# Nanobody changes against a grapevine ADP-ribosyl cyclase

The target is ADP-ribosyl cyclase/cyclic ADP-ribose hydrolase from Vitis, possibly just one domain of it.

Target sequence: MASSSTLKASSSTSNCDGYNYHVFLSFRGEDTRQTFTGHLYANLVARGIHTFRDDEELEKGGDIASDLSRAIEESKIFIIIFSKHYADSKWCLNELVKIIDCMTEKKSVVLPVFYHVEPTDVRNQGGSFKDAFLEHAKDADQEKKKKIETWKNALKIAANLSGFHLQNQ

Starting nanobody, numbered sequentially: QVQLVEYGGGSVQAGGYLRLSCVASGSNIQILKAGWYRQAPGKERELVASILFSGRTKYADSVKGRFTISRDNAKNTVYLQMNSLKPEDTAVYYCAARILSRGIHDYWGQGTQVTVSS

Co-folded model of the target and the binder:
Amino acid sequence: MASSSTLKASSSTSNCDGYNYHVFLSFRGEDTRQTFTGHLYANLVARGIHTFRDDEELEKGGDIASDLSRAIEESKIFIIIFSKHYADSKWCLNELVKIIDCMTEKKSVVLPVFYHVEPTDVRNQGGSFKDAFLEHAKDADQEKKKKIETWKNALKIAANLSGFHLQNQ
Amino acid sequence: QVQLVEYGGGSVQAGGYLRLSCVASGSNIQILKAGWYRQAPGKERELVASILFSGRTKYADSVKGRFTISRDNAKNTVYLQMNSLKPEDTAVYYCAARILSRGIHDYWGQGTQVTVSS
């Protein structure tokens, strides 16, 4: 803001770090917005950590899609919260593909969290992930089939990274 | 155990075309990012084209519109279609890839010669 040009503009070299966010949260809102992800977000923000929470309700505009791509490119750490209905969402799956590109291009850190889902079900599309892909495959043409394979490979890559498995234990 | 091998180099007259292939060998591997580099005698190695997991590509300005990088994940193969070749495209062409196997590592091929005569 130009009004910030009074005092904060005088600290020009110390005000820019080249990142809009430290942490990017990828999650299925239906599963975790009000529970795990909501609490994680609140805790990160309370500690002064710039955190982007990808809110599916904001996906309704082209400007929002552009903001999402910029947020992904400018984040240091990606936390991917895999949950029962994560793979139901084409938005989440497309986002995951973009995160993997960023990881490989910019060496960003990706931390999968397996929230009441087995890592093997994510890796191999078992359990609720199998059901999601059966639905995606209905009446799929060749272009969609290729997209589905990319999504499956993205899940396999993410599930092979070091992460956290959260269960009732 | 992962190896990259280039195919398709050779000699061609200016205005011609060549298609290079880079085949990644190994079980349970996945190419995360791949690229083609070239090095002419007495010059530094330069990036020609790259392709990400999503299929997003980048090209050197000197080859835009003439070269096309592509990938076939089922065959673990990356291609470089080189059209409208010029003598200045003469170089050893190297494939490089970032590959997930038992971890994420970078690999280079041994290179293949491309010679374009005027």

All structures and binding effects here are computed predictions, not measurements.

## The CDR2 loop and its neighbors

Round 1 tries S54M+L100V, for a large predicted loss. In the starting design, our first reference, binder S54 in CDR2 hydrogen-bonds to target D101 through both side chain and backbone, while binder L100 in CDR3 rests against target I157. Methionine lacks serine's hydroxyl and valine has less reach than leucine, so either could explain why no reliable complex emerges.

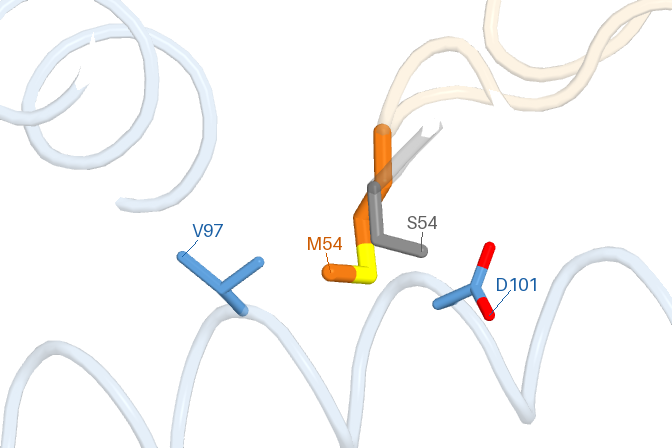
S54M near target V97 and D101, with the old side chain gray, the new one orange and target residues blue. Throughout, dashed lines are the polar contacts of just the one model drawn; the text counts only contacts that most of the models share.

In round 2, L32H+L52G+L100D is predicted to be very harmful. The binder gives up three leucines: L32 in CDR1 against target T104 and I157, L52 in CDR2 against target D101, and L100. Losing so much nonpolar surface plausibly accounts for the lack of a convincing fit.

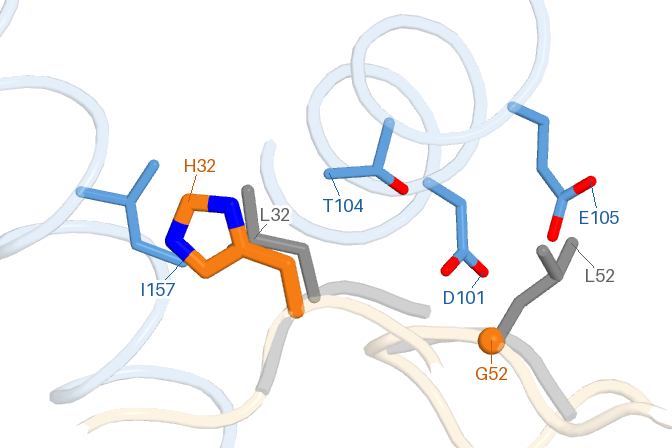
L32H and L52G with target D101, T104, E105 and I157.

Round 3 tests S54K alone and brings a predicted loss. The lysine forms a salt bridge with target D101, but the serine's hydrogen bonds vanish. Next door, binder F53, which nestles among target V97, I100, T150, N153, A154 and I157, loses T150 and its own backbone bond to D101. Complementary charge apparently cannot make up for the disturbed loop.

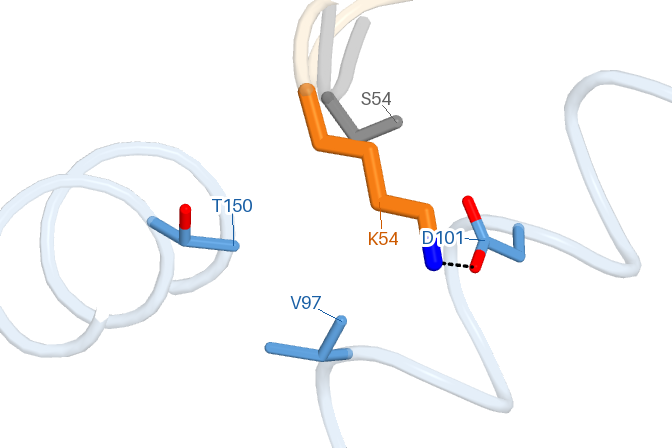
S54K near target V97, D101 and T150, with the old binder overlaid on the new pose.

## CDR1 and the target's helices

With N28V, round 4 yields a predicted gain and a new reference. Neither residue at this CDR1 position holds a lasting contact with the target. However, binder I29 now meets target N160 and binder Q30 hydrogen-bonds to target K156, while both CDR2 backbone bonds to D101 drop out. Valine may act indirectly, by reshaping its loop.

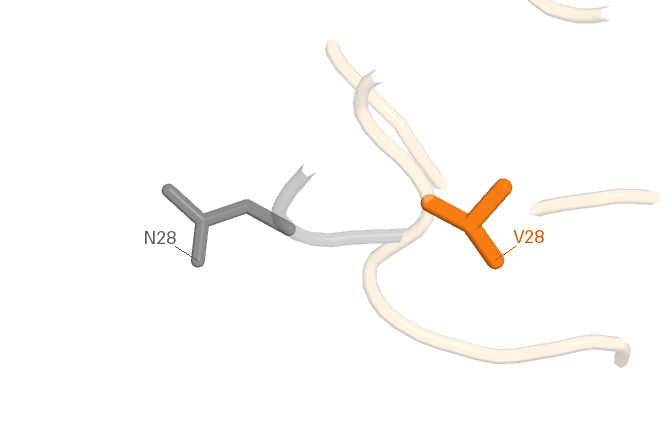
N28V, with no target residue near enough to draw.

Round 5, L32R, produces a large predicted loss. The leucine lay against target T104 and I157, and with arginine the binder finds no dependable placement. A long, charged side chain probably suits this largely nonpolar spot poorly.

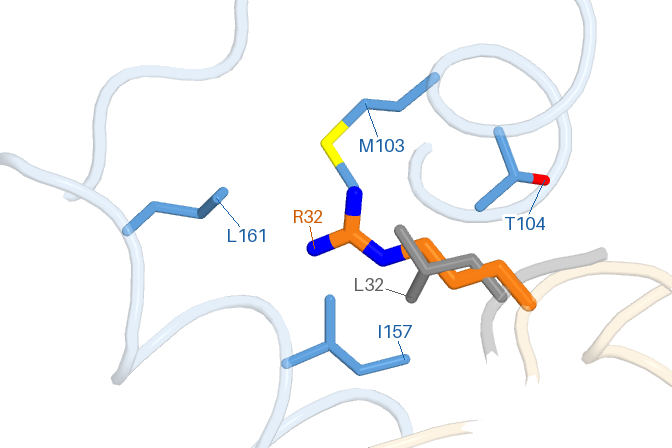
L32R among target M103, T104, I157 and L161.

Round 6 combines L32R+S54T and is also predicted to be very harmful, with no trustworthy complex. Threonine keeps a hydroxyl that could bond to target D101, but since L32R already does such damage alone, we learn little about it.

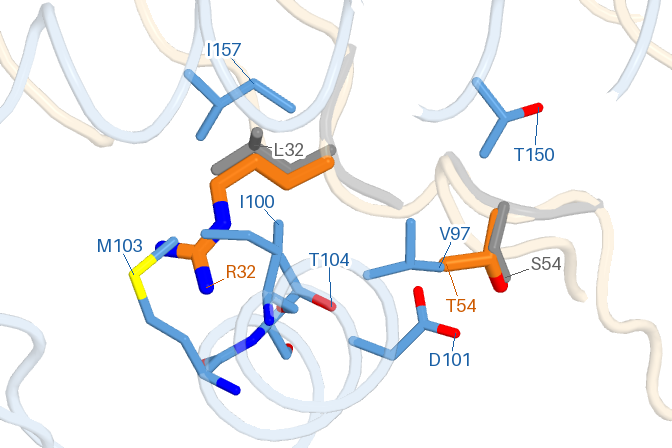
L32R and S54T near target D101, T104 and I157, with the variant overlaid on the earlier pose.

L32I, in round 7, comes out as a predicted loss. Isoleucine still touches target T104 and I157, and the CDR2 backbone bonds return. Yet the CDR1 contacts from round 4 disappear, as does the hydrogen bond from binder R98 to the backbone of target T104. Shape seems to matter here as well as hydrophobicity, since isoleucine branches closer to the backbone.

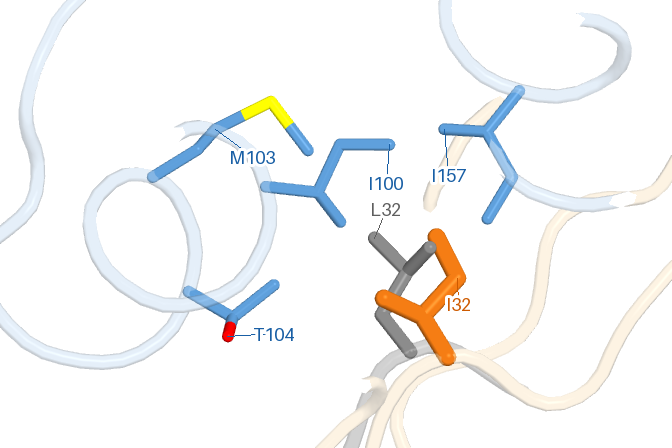
L32I beside target I100, M103, T104 and I157.

## Around target D101, T104 and E105

Round 8 makes L52N, which is predicted to be harmless, and the reference stays. Leucine leaned on target D101 and E105, whereas asparagine only grazes them. Binder R56 and K58 lose their salt bridges to E105, but binder K33 gains one, which may compensate.

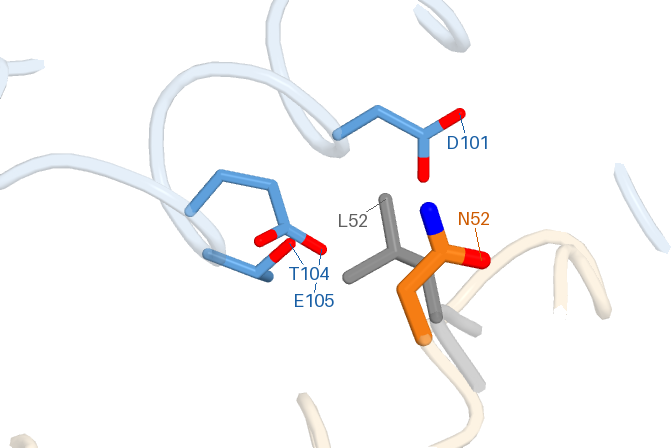
L52N facing target D101, T104 and E105.

Round 9 returns to S54K, now alongside V28, and the result is a large predicted loss. Lysine again pairs with target D101, but binder F53 loses target V97, L52 loses D101, and K58 loses E105. In both backgrounds, the longer side chain seems to unsettle its neighbors.

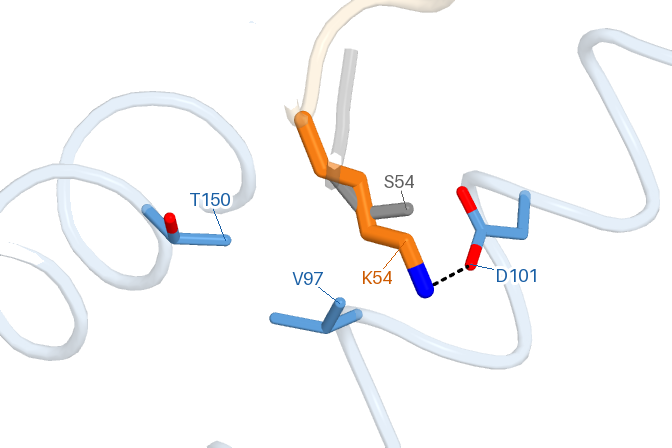
S54K with target V97, D101 and T150.

In round 10, L52Y+R98I+H105R is predicted to be helpful and becomes the reference. Binder Y52 keeps leucine's contacts with target D101 and E105. In CDR3, I98 trades arginine's hydrogen bond to target T104 for nonpolar contact with it, while R105, like the histidine before it, has no persistent partner. The CDR2 backbone bonds return and the round 4 contacts fade. Removing R98, which started near the like-charged target K107, might help, but no single change can take the credit.

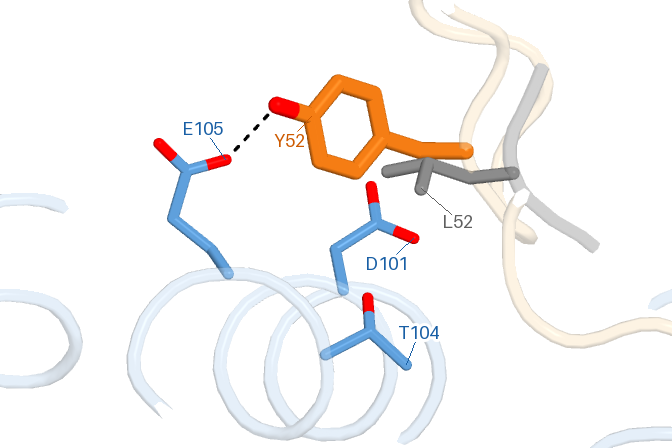
L52Y beside target D101, T104 and E105.

Round 11 tries S54M+L100T+I104V, a large predicted loss that leaves no credible complex. Besides removing the serine hydroxyl at target D101, it shortens two CDR3 side chains: binder L100, against target I157, and binder I104, against target M103 and L161. Any of the three could be responsible.

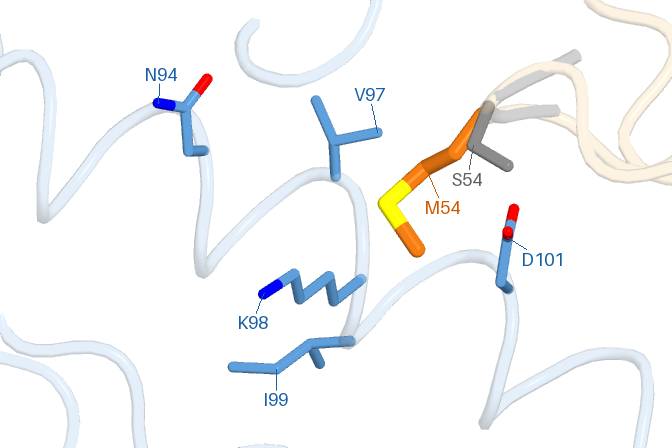
S54M near target V97, K98 and D101, with the variant overlaid on the earlier pose.

For round 12, K33W+K58R gives a predicted loss. Binder W33 in CDR1 still touches target T104, and R58 in CDR2 preserves the salt bridge to target E105. The binder shifts, perhaps to accommodate tryptophan's bulk, but the contacts offer no clear explanation.

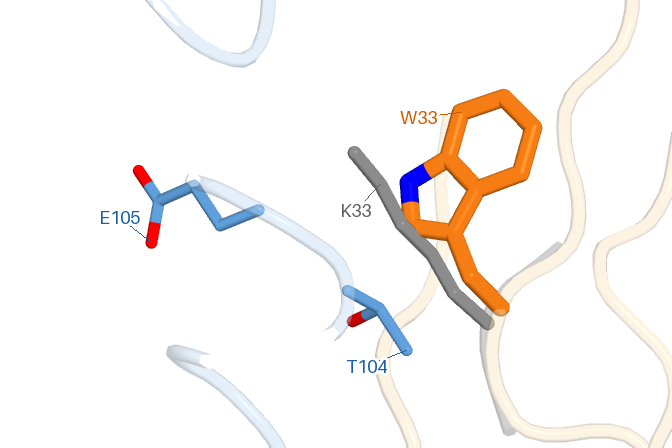
K33W next to target T104 and E105.

Q30M+Y52L earns a predicted gain in round 13 and takes over as the reference. Binder Q30 touched only target I157, while the flexible, nonpolar methionine also reaches N153. The restored L52 retains target D101 and E105. Binder I29 recovers target N160, and K33 forms a salt bridge with E105. Methionine's extra contact is a plausible cause, though the two changes are not separated.

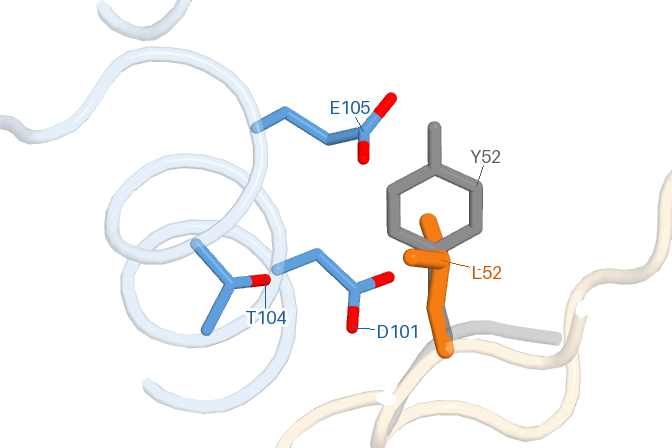
Y52L with target D101, T104 and E105.

Round 14, K33Q+S54F+I104T, is predicted to be very harmful, and the binder has no well-supported position. It loses the charge that paired with target E105, puts a large ring where serine bonded to target D101, and makes its contact with target M103 smaller and more polar. Each is a possible culprit.

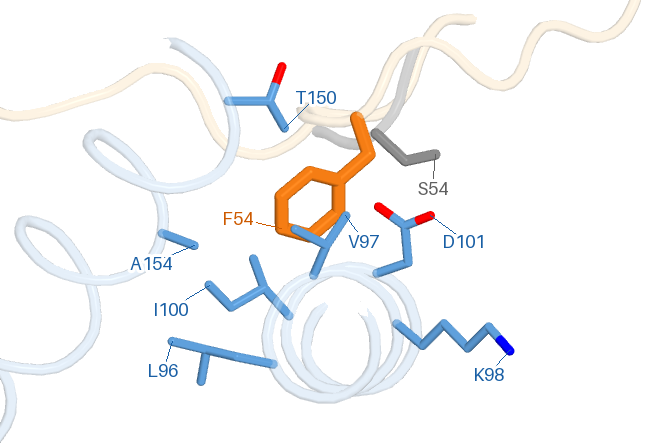
S54F near target V97, I100, D101 and T150, with the variant overlaid on the earlier pose.

## CDR3 and CDR1 around target I157

In round 15, L100F is predicted to be harmless, leaving the reference unchanged. The ring keeps leucine's contact with target I157 and extends to N160 and L161. Meanwhile binder I104 loses target M103 and binder K58 loses target E105, so the gains and losses may cancel.

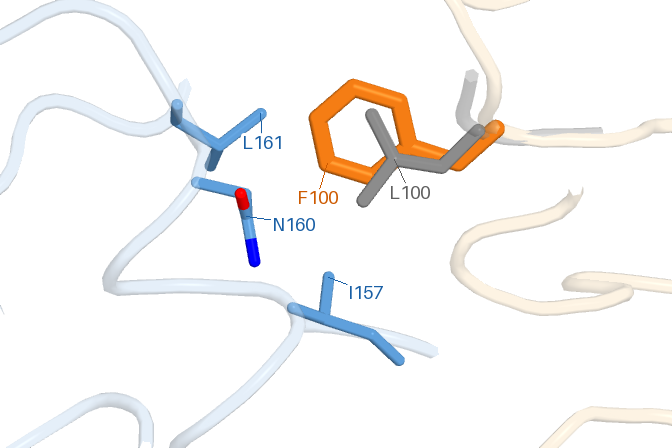
L100F against target I157, N160 and L161.

Round 16 brings S54D+L100I+I104V and a large predicted loss, with no reliable fit. Binder D54 would put a negative charge beside target D101, making repulsion a likely factor. The two CDR3 changes could also loosen the contacts with target I157 and M103.

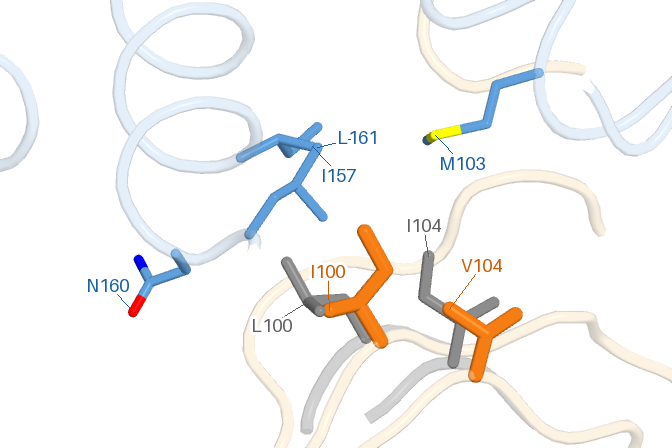
I104V and L100I near target M103, I157, N160 and L161, with the variant overlaid on the earlier pose.

Round 17 tests I29L+M30S+K33R, which is predicted to be harmful. Binder I29 lay against target K156 and N160, but L29 makes only a backbone hydrogen bond to K156. S30 keeps target I157 and loses N153. R33 bonds to the backbone of target T104 and gives up E105, which binder R56 picks up. Reduced CDR1 packing may outweigh the new polar contacts.

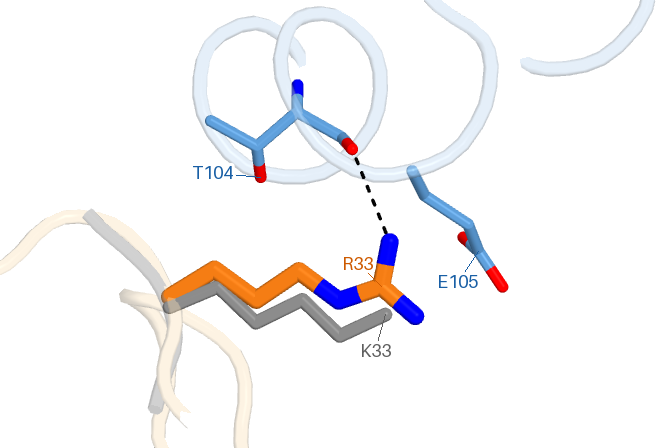
K33R beside target T104 and E105.

## What this target wants

The best design comes from round 13 and carries N28V+Q30M+R98I+H105R. It is a large predicted gain over the start, with a confidently modelled interface.

Its sequence: QVQLVEYGGGSVQAGGYLRLSCVASGSVIMILKAGWYRQAPGKERELVASILFSGRTKYADSVKGRFTISRDNAKNTVYLQMNSLKPEDTAVYYCAAIILSRGIRDYWGQGTQVTVSS

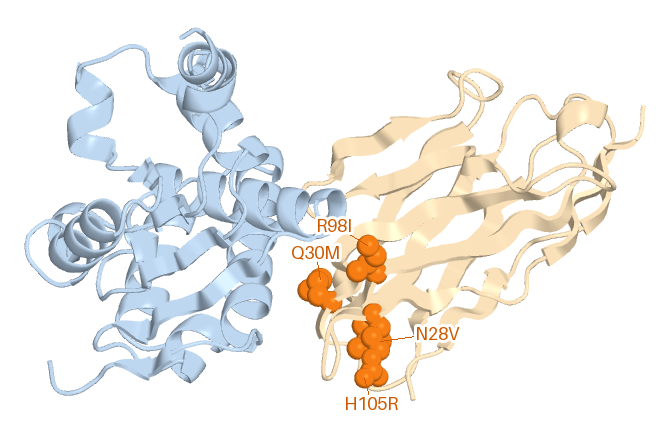
The final complex, with the target pale blue, the binder pale orange and side chains that differ from the start as orange spheres.

The predictions favor a nonpolar core against the target's helices. Binder F53, never varied, spans the patch from target V97 and I100 to I157. Leucine suits binder position 32, between target T104 and I157, and leucine or phenylalanine suits position 100. Binder I29, M30, I98 and I104 extend this surface, although none is tested alone, and valine at 28 appears to help indirectly.

On the acidic side, the predictions favor a small serine at binder position 54, hydrogen-bonded to target D101, with positive charge near target E105, supplied here by binder K33 and K58. Binder position 52 is more forgiving, accepting asparagine as well as leucine.

They argue against arginine or even isoleucine at binder position 32, and against lysine at 54, despite its salt bridge. Every variant that replaces S54, or puts something other than phenylalanine in place of L100, is a predicted loss, though most carry other changes too.